The target was a cytochrome c domain-containing protein from Pseudomonadota, possibly a single domain of it.

Target sequence: MKFTVRPLFITFAMVSVLSACGDSLNSADANNAKAVALGEKLYAAKCAECHGKNLEGQPEWRSLKEDGTLPAPPHDDSGHTWHHDDQLLFKYTKLGGAGIAPPSFKSAMPAFGADLSDSDIWAVLSYIKSRWSPQAQARQAQLNKQP

Starting minibinder sequence: MKLPENFSKEDKEAYKAIVDRIDARREAIRNAGENTLESIEAISRLYTRLEEILYKYARMAAF

Co-folded model of the target and the binder:
Amino acid sequence: MKFTVRPLFITFAMVSVLSACGDSLNSADANNAKAVALGEKLYAAKCAECHGKNLEGQPEWRSLKEDGTLPAPPHDDSGHTWHHDDQLLFKYTKLGGAGIAPPSFKSAMPAFGADLSDSDIWAVLSYIKSRWSPQAQARQAQLNKQP
Amino acid sequence: MKLPENFSKEDKEAYKAIVDRIDARREAIRNAGENTLESIEAISRLYTRLEEILYKYARMAAF
């Protein structure tokens, strides 16, 4: 005597999601601790030589050098990075100054799109934002809401 | 301070004056020990004026 019916439990336990594949960043967020930690490492490796380990920029950054370029500005409150919205900051980092600025402006800011992924660029920007005062962050957030 | 040679004398002077105003406002923030949204917005407007000068000549030179 044999029963041919076997109870099959098809565990529908798969849908959980896919967050693990979604580690890519698509925005700058000073409150995302993982993004900020990655951004700090990338900033030290790729940005700090010009923009300063403490985001302080170069001396006399508002005056032309002999080669006709401006020195790297500060990325802290004392500069003007927080005066620009996220999309502009992303494009500047990815395409470089020459990719964005009119031809009459010489820029020494390289394009990082070949060296850094888009997610890496968002991580760097998340780190930079995390170093701003709350007031500079609030001002910059207003710029991001404008159409 | 060295600015692009195609800037007019008036725009070079305006640029330098705006930089001095930004520096004075940042010094006042350091001395007062407070950084307010109003003070940051005032500095932001000064940077807008600086950028307008810079891009005025960039657009003209593009022709």

All structures and outcomes here were computed, not measured, with each effect judged at the predicted binding interface.

## Round 1: E41Q

The replacement E41Q, in binder helix 2, was predicted to be strongly deleterious. E41 had only grazed target R139 and Q142, yet with glutamine the binder could not be placed confidently. Losing a negative charge near R139 may have mattered, but such light contacts did not explain so large an effect.

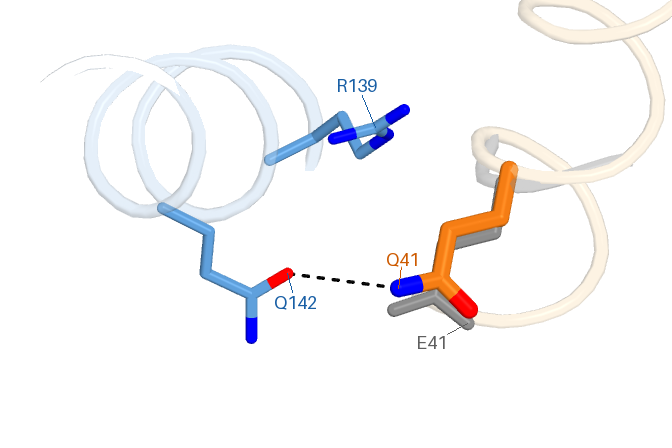
Binder E41Q near target R139 and Q142, with the old side chain in gray, the new one in orange and target residues in blue. These views use one predicted model apiece and draw its polar contacts as dashes; the discussion ignores those that don't recur across predictions.

## Round 2: I40V

I40V, in helix 2, underperformed the incumbent, still the starting design, by a wide margin in silico. I40 had rested against target W82, Q135 and R139, whereas the variant had no reliable binding mode. Valine is one carbon smaller and probably left this patch underfilled.

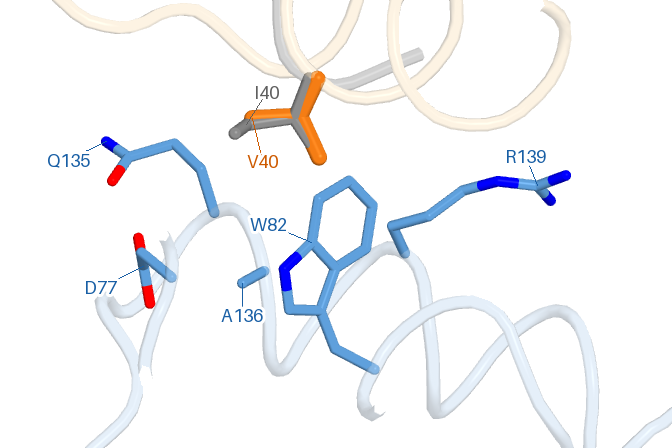
Binder I40V with target D77, W82, Q135, A136 and R139.

## Round 3: R26K

In helix 1, R26K was predicted to destabilize the complex severely. R26 had leaned on target D77 and hydrogen-bonded to its backbone. Lysine kept the charge but yielded no trustworthy complex, suggesting that a positive charge could not stand in for arginine's reach and flat guanidinium group.

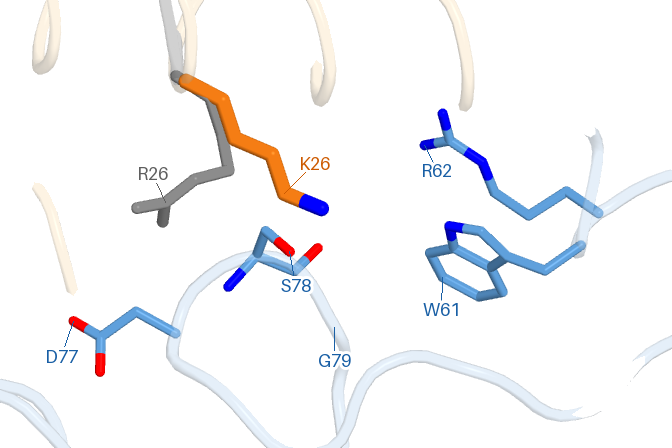
Binder R26K, superimposed on the earlier design's pose, with target W61, R62, D77, S78 and G79.

## Round 4: M60L

M60L, near the end of helix 2, was predicted to be beneficial, and the variant became the incumbent. M60 had made no consistent contact, while L60 lightly brushed target L70, F105 and K106. The less flexible leucine may have settled more readily beside this partly hydrophobic edge, although the contacts were too faint for a firm explanation.

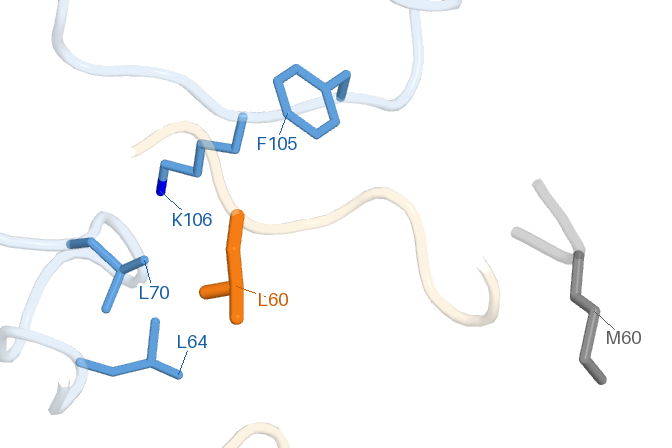
Binder M60L, with the old binder superimposed on the new pose, beside target L64, L70, F105 and K106.

## Round 5: S44E

The helix 2 replacement S44E was predicted to be highly deleterious. S44 had sat against target W82 and hydrogen-bonded to H83 and R139. Glutamate could in principle pair with that arginine, but no dependable arrangement emerged, perhaps because the site was too tight for a longer side chain.

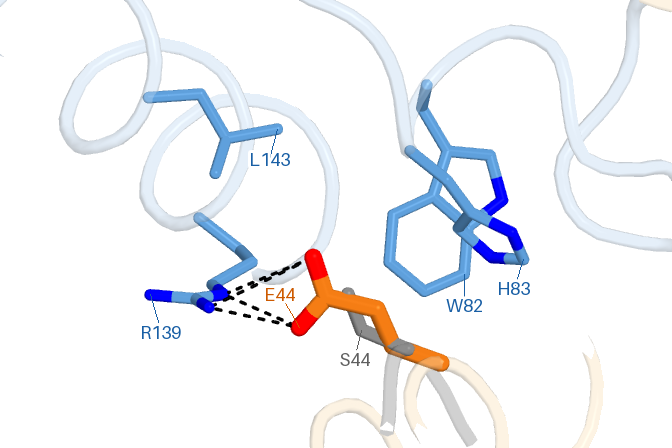
Binder S44E among target W82, H83, R139 and L143.

## Round 6: D23Q

D23Q, in helix 1, greatly underperformed in silico. D23 had formed a salt bridge with target R62, and with glutamine the binder's position became uncertain. A neutral amide can accept a hydrogen bond from arginine but lacks the charge attraction that probably held this pair together.

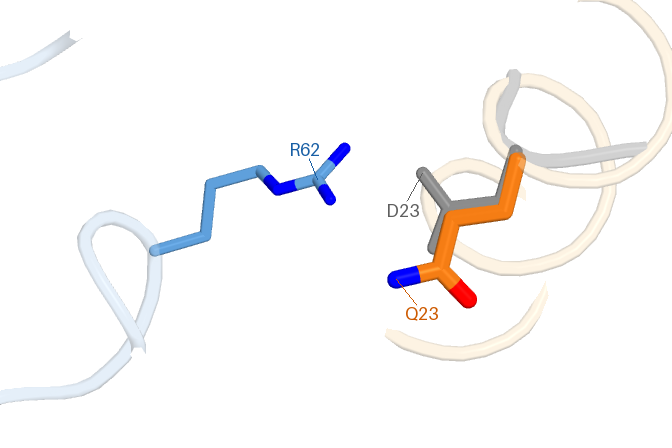
Binder D23Q, overlaid on the earlier design's pose, with target R62.

## Round 7: I40F

I40F was predicted to stabilize the complex and was carried forward with M60L. Phenylalanine kept isoleucine's contacts with target W82, Q135 and R139 and also reached D77 and A136. The broad ring probably filled the patch more completely, consistent with valine's poor showing. The gain came even though binder Y15 lost a hydrogen bond to the target R62 backbone, and binder S44 and Y47 drew away from target W82 and W61, respectively.

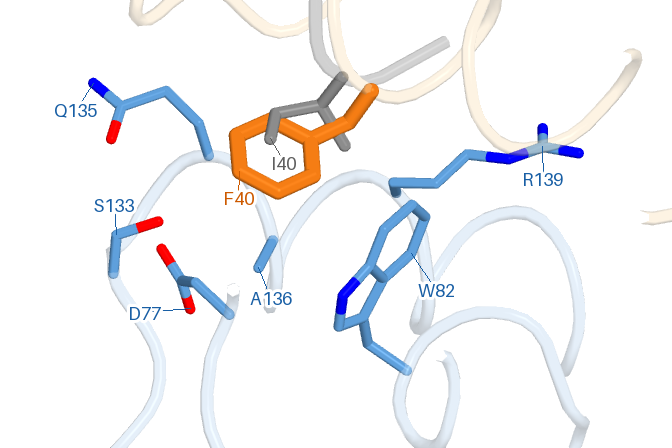
Binder I40F amid target D77, W82, S133, Q135, A136 and R139.

## Round 8: D23N

D23N was predicted to destabilize the complex sharply. Where aspartate had paired with target R62, asparagine left the binder without a convincing placement. The two side chains are nearly the same size, so this result, together with D23Q, pointed to the negative charge as the important feature.

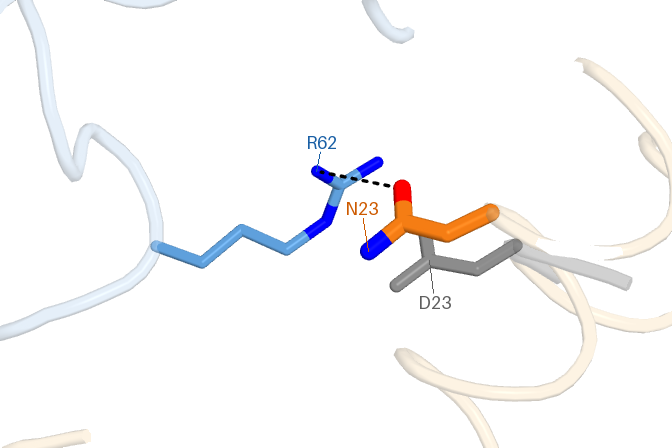
Binder D23N beside target R62.

## Round 9: S44Y

In silico, S44Y fell far short of the incumbent. Serine had hydrogen-bonded to target H83 and R139 while lying against the arginine, and the tyrosine variant could not be modelled in place with confidence. Tyrosine retains a hydroxyl but carries it on a bulky ring that probably did not fit.

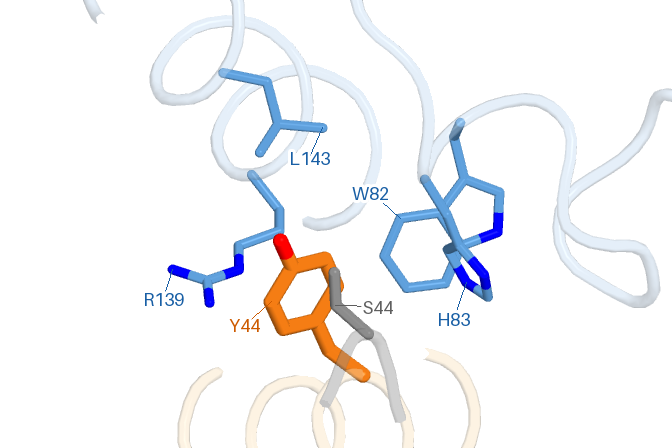
Binder S44Y with target W82, H83, R139 and L143.

## Round 10: E51I

Farther along helix 2, E51I was predicted to be strongly deleterious. E51 had hydrogen-bonded to target H83 and H84, which isoleucine's hydrocarbon side chain cannot do. No reliable complex was predicted, plausibly because the histidines had lost their polar partner.

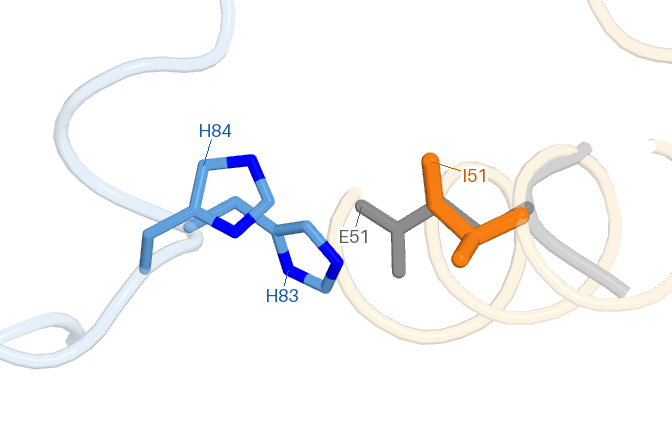
Binder E51I, superimposed on the earlier design's pose, with target H83 and H84.

## Round 11: E51K

E51K underperformed badly in silico. The glutamate that had engaged target H83 and H84 was gone, and the binding mode was again uncertain. Lysine is polar, but its positive amino group only donates hydrogen bonds, so the site appeared to need an acceptor, a negative charge or both.

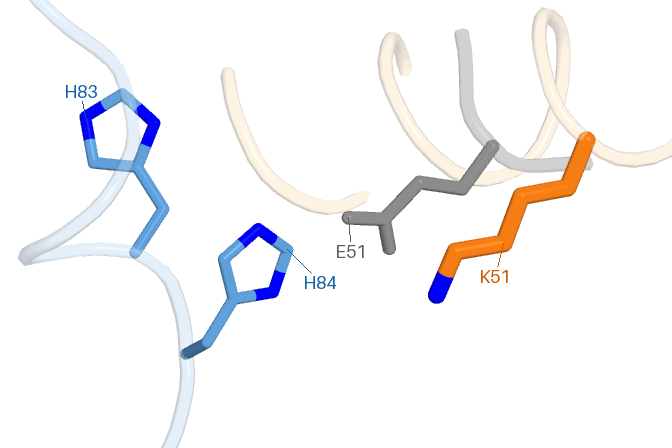
Binder E51K next to target H83 and H84.

## Round 12: I43L

I43L, in helix 2, was predicted to be neutral and was not kept. Both isomers lay against target W82, suggesting that either hydrophobic shape suited the indole ring. Elsewhere, binder Y47 gained contact with target W82, while the binder K2 backbone lost its hydrogen bond to target S63 and binder S44 no longer pressed on target R139.

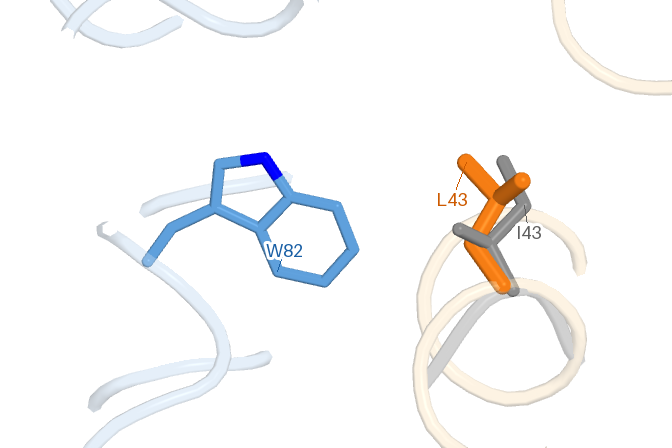
Binder I43L beside target W82.

## Round 13: R26M

R26M outperformed the incumbent in silico and joined M60L and I40F. Arginine had touched target D77 and S78 and hydrogen-bonded to the D77 backbone; methionine kept S78 and exchanged D77 for W82. Nonpolar contact with the tryptophan may have outweighed both the lost backbone bond and a lost hydrogen bond from binder E51 to target H84. Lysine, with its charged tip, had presumably been ill suited to that role.

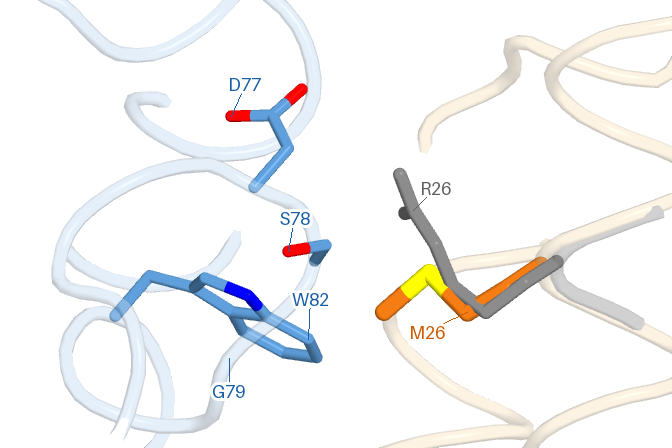
Binder R26M with target D77, S78, G79 and W82.

## Round 14: F40L

F40L was predicted to be deleterious, so F40 stayed. Leucine still met target W82, Q135, A136 and R139 but no longer reached D77, again suggesting that the larger ring fitted better. Binder K2 and E41 lost packing with target L64 and Q142, and binder E51 lost its hydrogen bond to target H83. New contacts from binder Y15, N35 and Y47 apparently did not compensate.

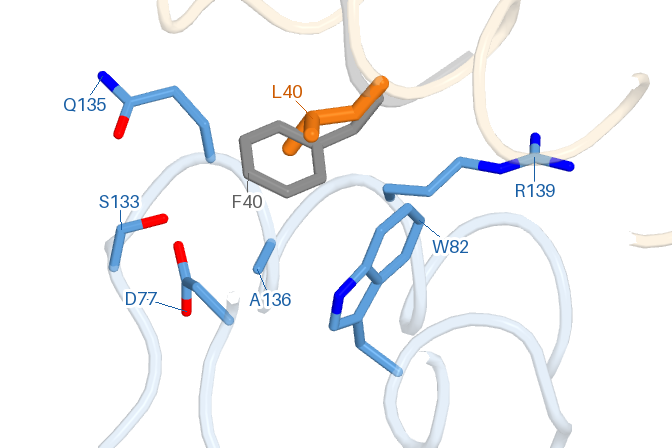
Binder F40L amid target D77, W82, S133, Q135, A136 and R139.

## Round 15: A61Q

At the end of helix 2, A61Q performed on a par with the incumbent in silico and was set aside. Alanine had had no persistent partner, whereas glutamine reached target P103. This peripheral contact may have been too exposed to add much.

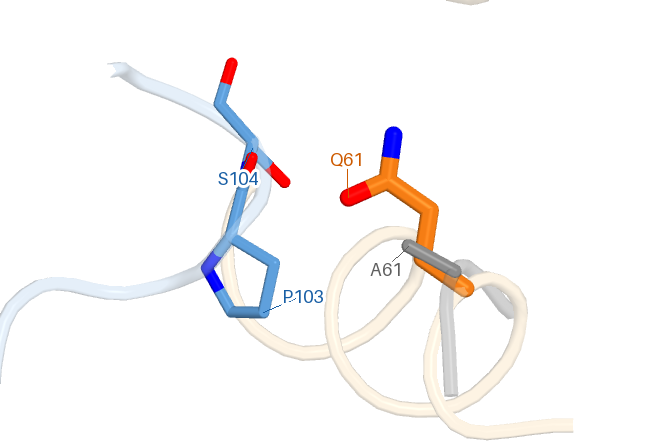
Binder A61Q near target P103 and S104.

## Round 16: A58G

A58G, in helix 2, was predicted to leave the complex about as stable as before, and A58 was retained. Alanine had skimmed target P102 and P103, while glycine made a main-chain hydrogen bond with the target K106 backbone. Other contacts shifted: binder Y15 and T48 gained hydrogen bonds, K2 lost contacts, and Y47 traded target R62 for W61. These changes may have roughly cancelled.

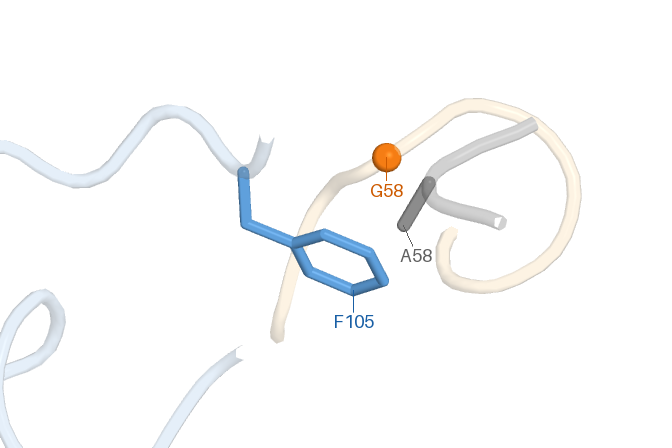
Binder A58G, with the old binder overlaid on the new pose, near target F105.

## Round 17: E41Q

E41Q, now made alongside M60L, I40F and R26M, was predicted to be neutral and was not adopted. Glutamine kept glutamate's hydrogen bond to target Q142 but lay against R139 instead of Q142. The same replacement had been very costly in the starting design, so the intervening changes may together have made the interface less dependent on this charge.

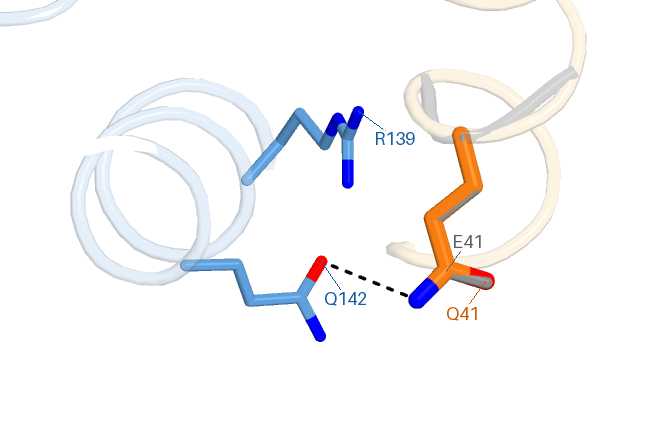
Binder E41Q with target R139 and Q142.

## Round 18: F63M

At the binder's C-terminus, F63M roughly matched the incumbent in silico and was not carried forward. Neither side chain engaged the target consistently, which probably explained the tolerance. A new hydrogen bond from the binder L54 backbone to target S104, and contact between binder A58 and target P103, brought no clear benefit.

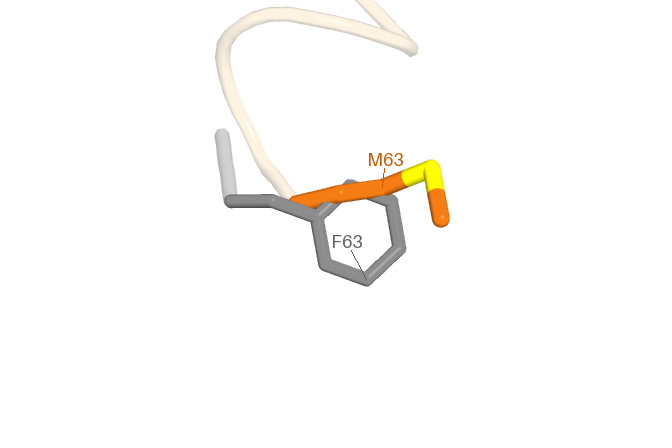
Binder F63M, with no target residue close enough to be drawn.

## Round 19: S44D

S44D was predicted to destabilize the complex, and the incumbent stood. Aspartate preserved the hydrogen bond to target H83 and the packing against R139, with which it now formed a salt bridge. Binder Y55 gained contact with target P102, while binder E41 lost packing with target Q142. These contacts did not readily explain the decline; confining a charged group larger than serine may have cost more than the salt bridge returned.

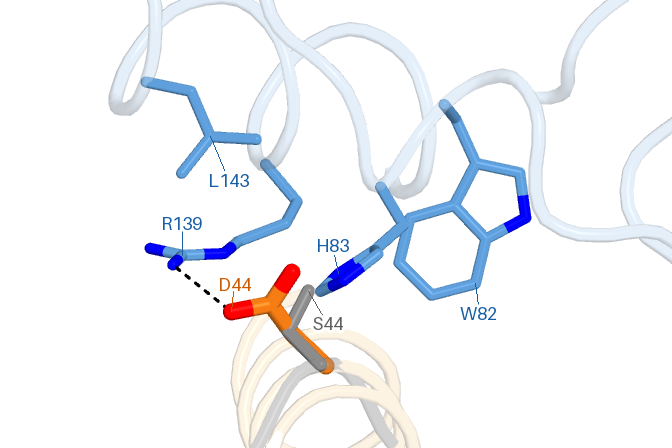
Binder S44D among target W82, H83, R139 and L143.

## The final design and what the predictions favored

The best design carried R26M, I40F and M60L. It far outperformed the starting design in silico, and its interface was predicted with confidence.

Final sequence: MKLPENFSKEDKEAYKAIVDRIDARMEAIRNAGENTLESFEAISRLYTRLEEILYKYARLAAF

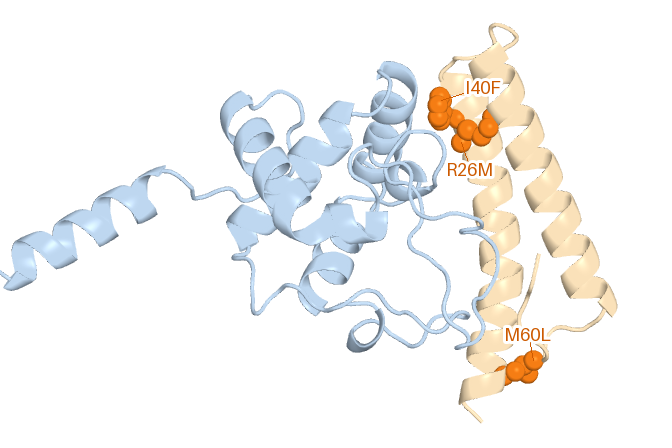
The whole final complex, with the target in pale blue, the binder in pale orange and the side chains that differ from the start as orange spheres.

The predictions favored a binder that gathered nonpolar side chains around target W82: methionine at position 26, isoleucine or leucine at 43, and at 40 a phenylalanine broad enough to span target D77 and the helix bearing Q135 and R139. Smaller aliphatic residues at 40 and lysine at 26 were disfavored.

Around that cluster, the models preferred closely matched polar partners. These were aspartate at binder position 23 for target R62, a small serine at 44 for target H83 and R139, and glutamate at 51 for target H83. The choices to avoid were neutral amides at 23, acidic or bulky residues at 44, and hydrophobic or positive ones at 51. Binder K2, L37, Y47 and L54 also lined the interface, but their preferences went untested.

Near the binder's C-terminus, leucine was favored over methionine at 60, while the replacements at 58, 61 and 63 made little predicted difference even when they added contacts. Glutamate was the safer choice at 41, where tolerance of glutamine depended on the rest of the design.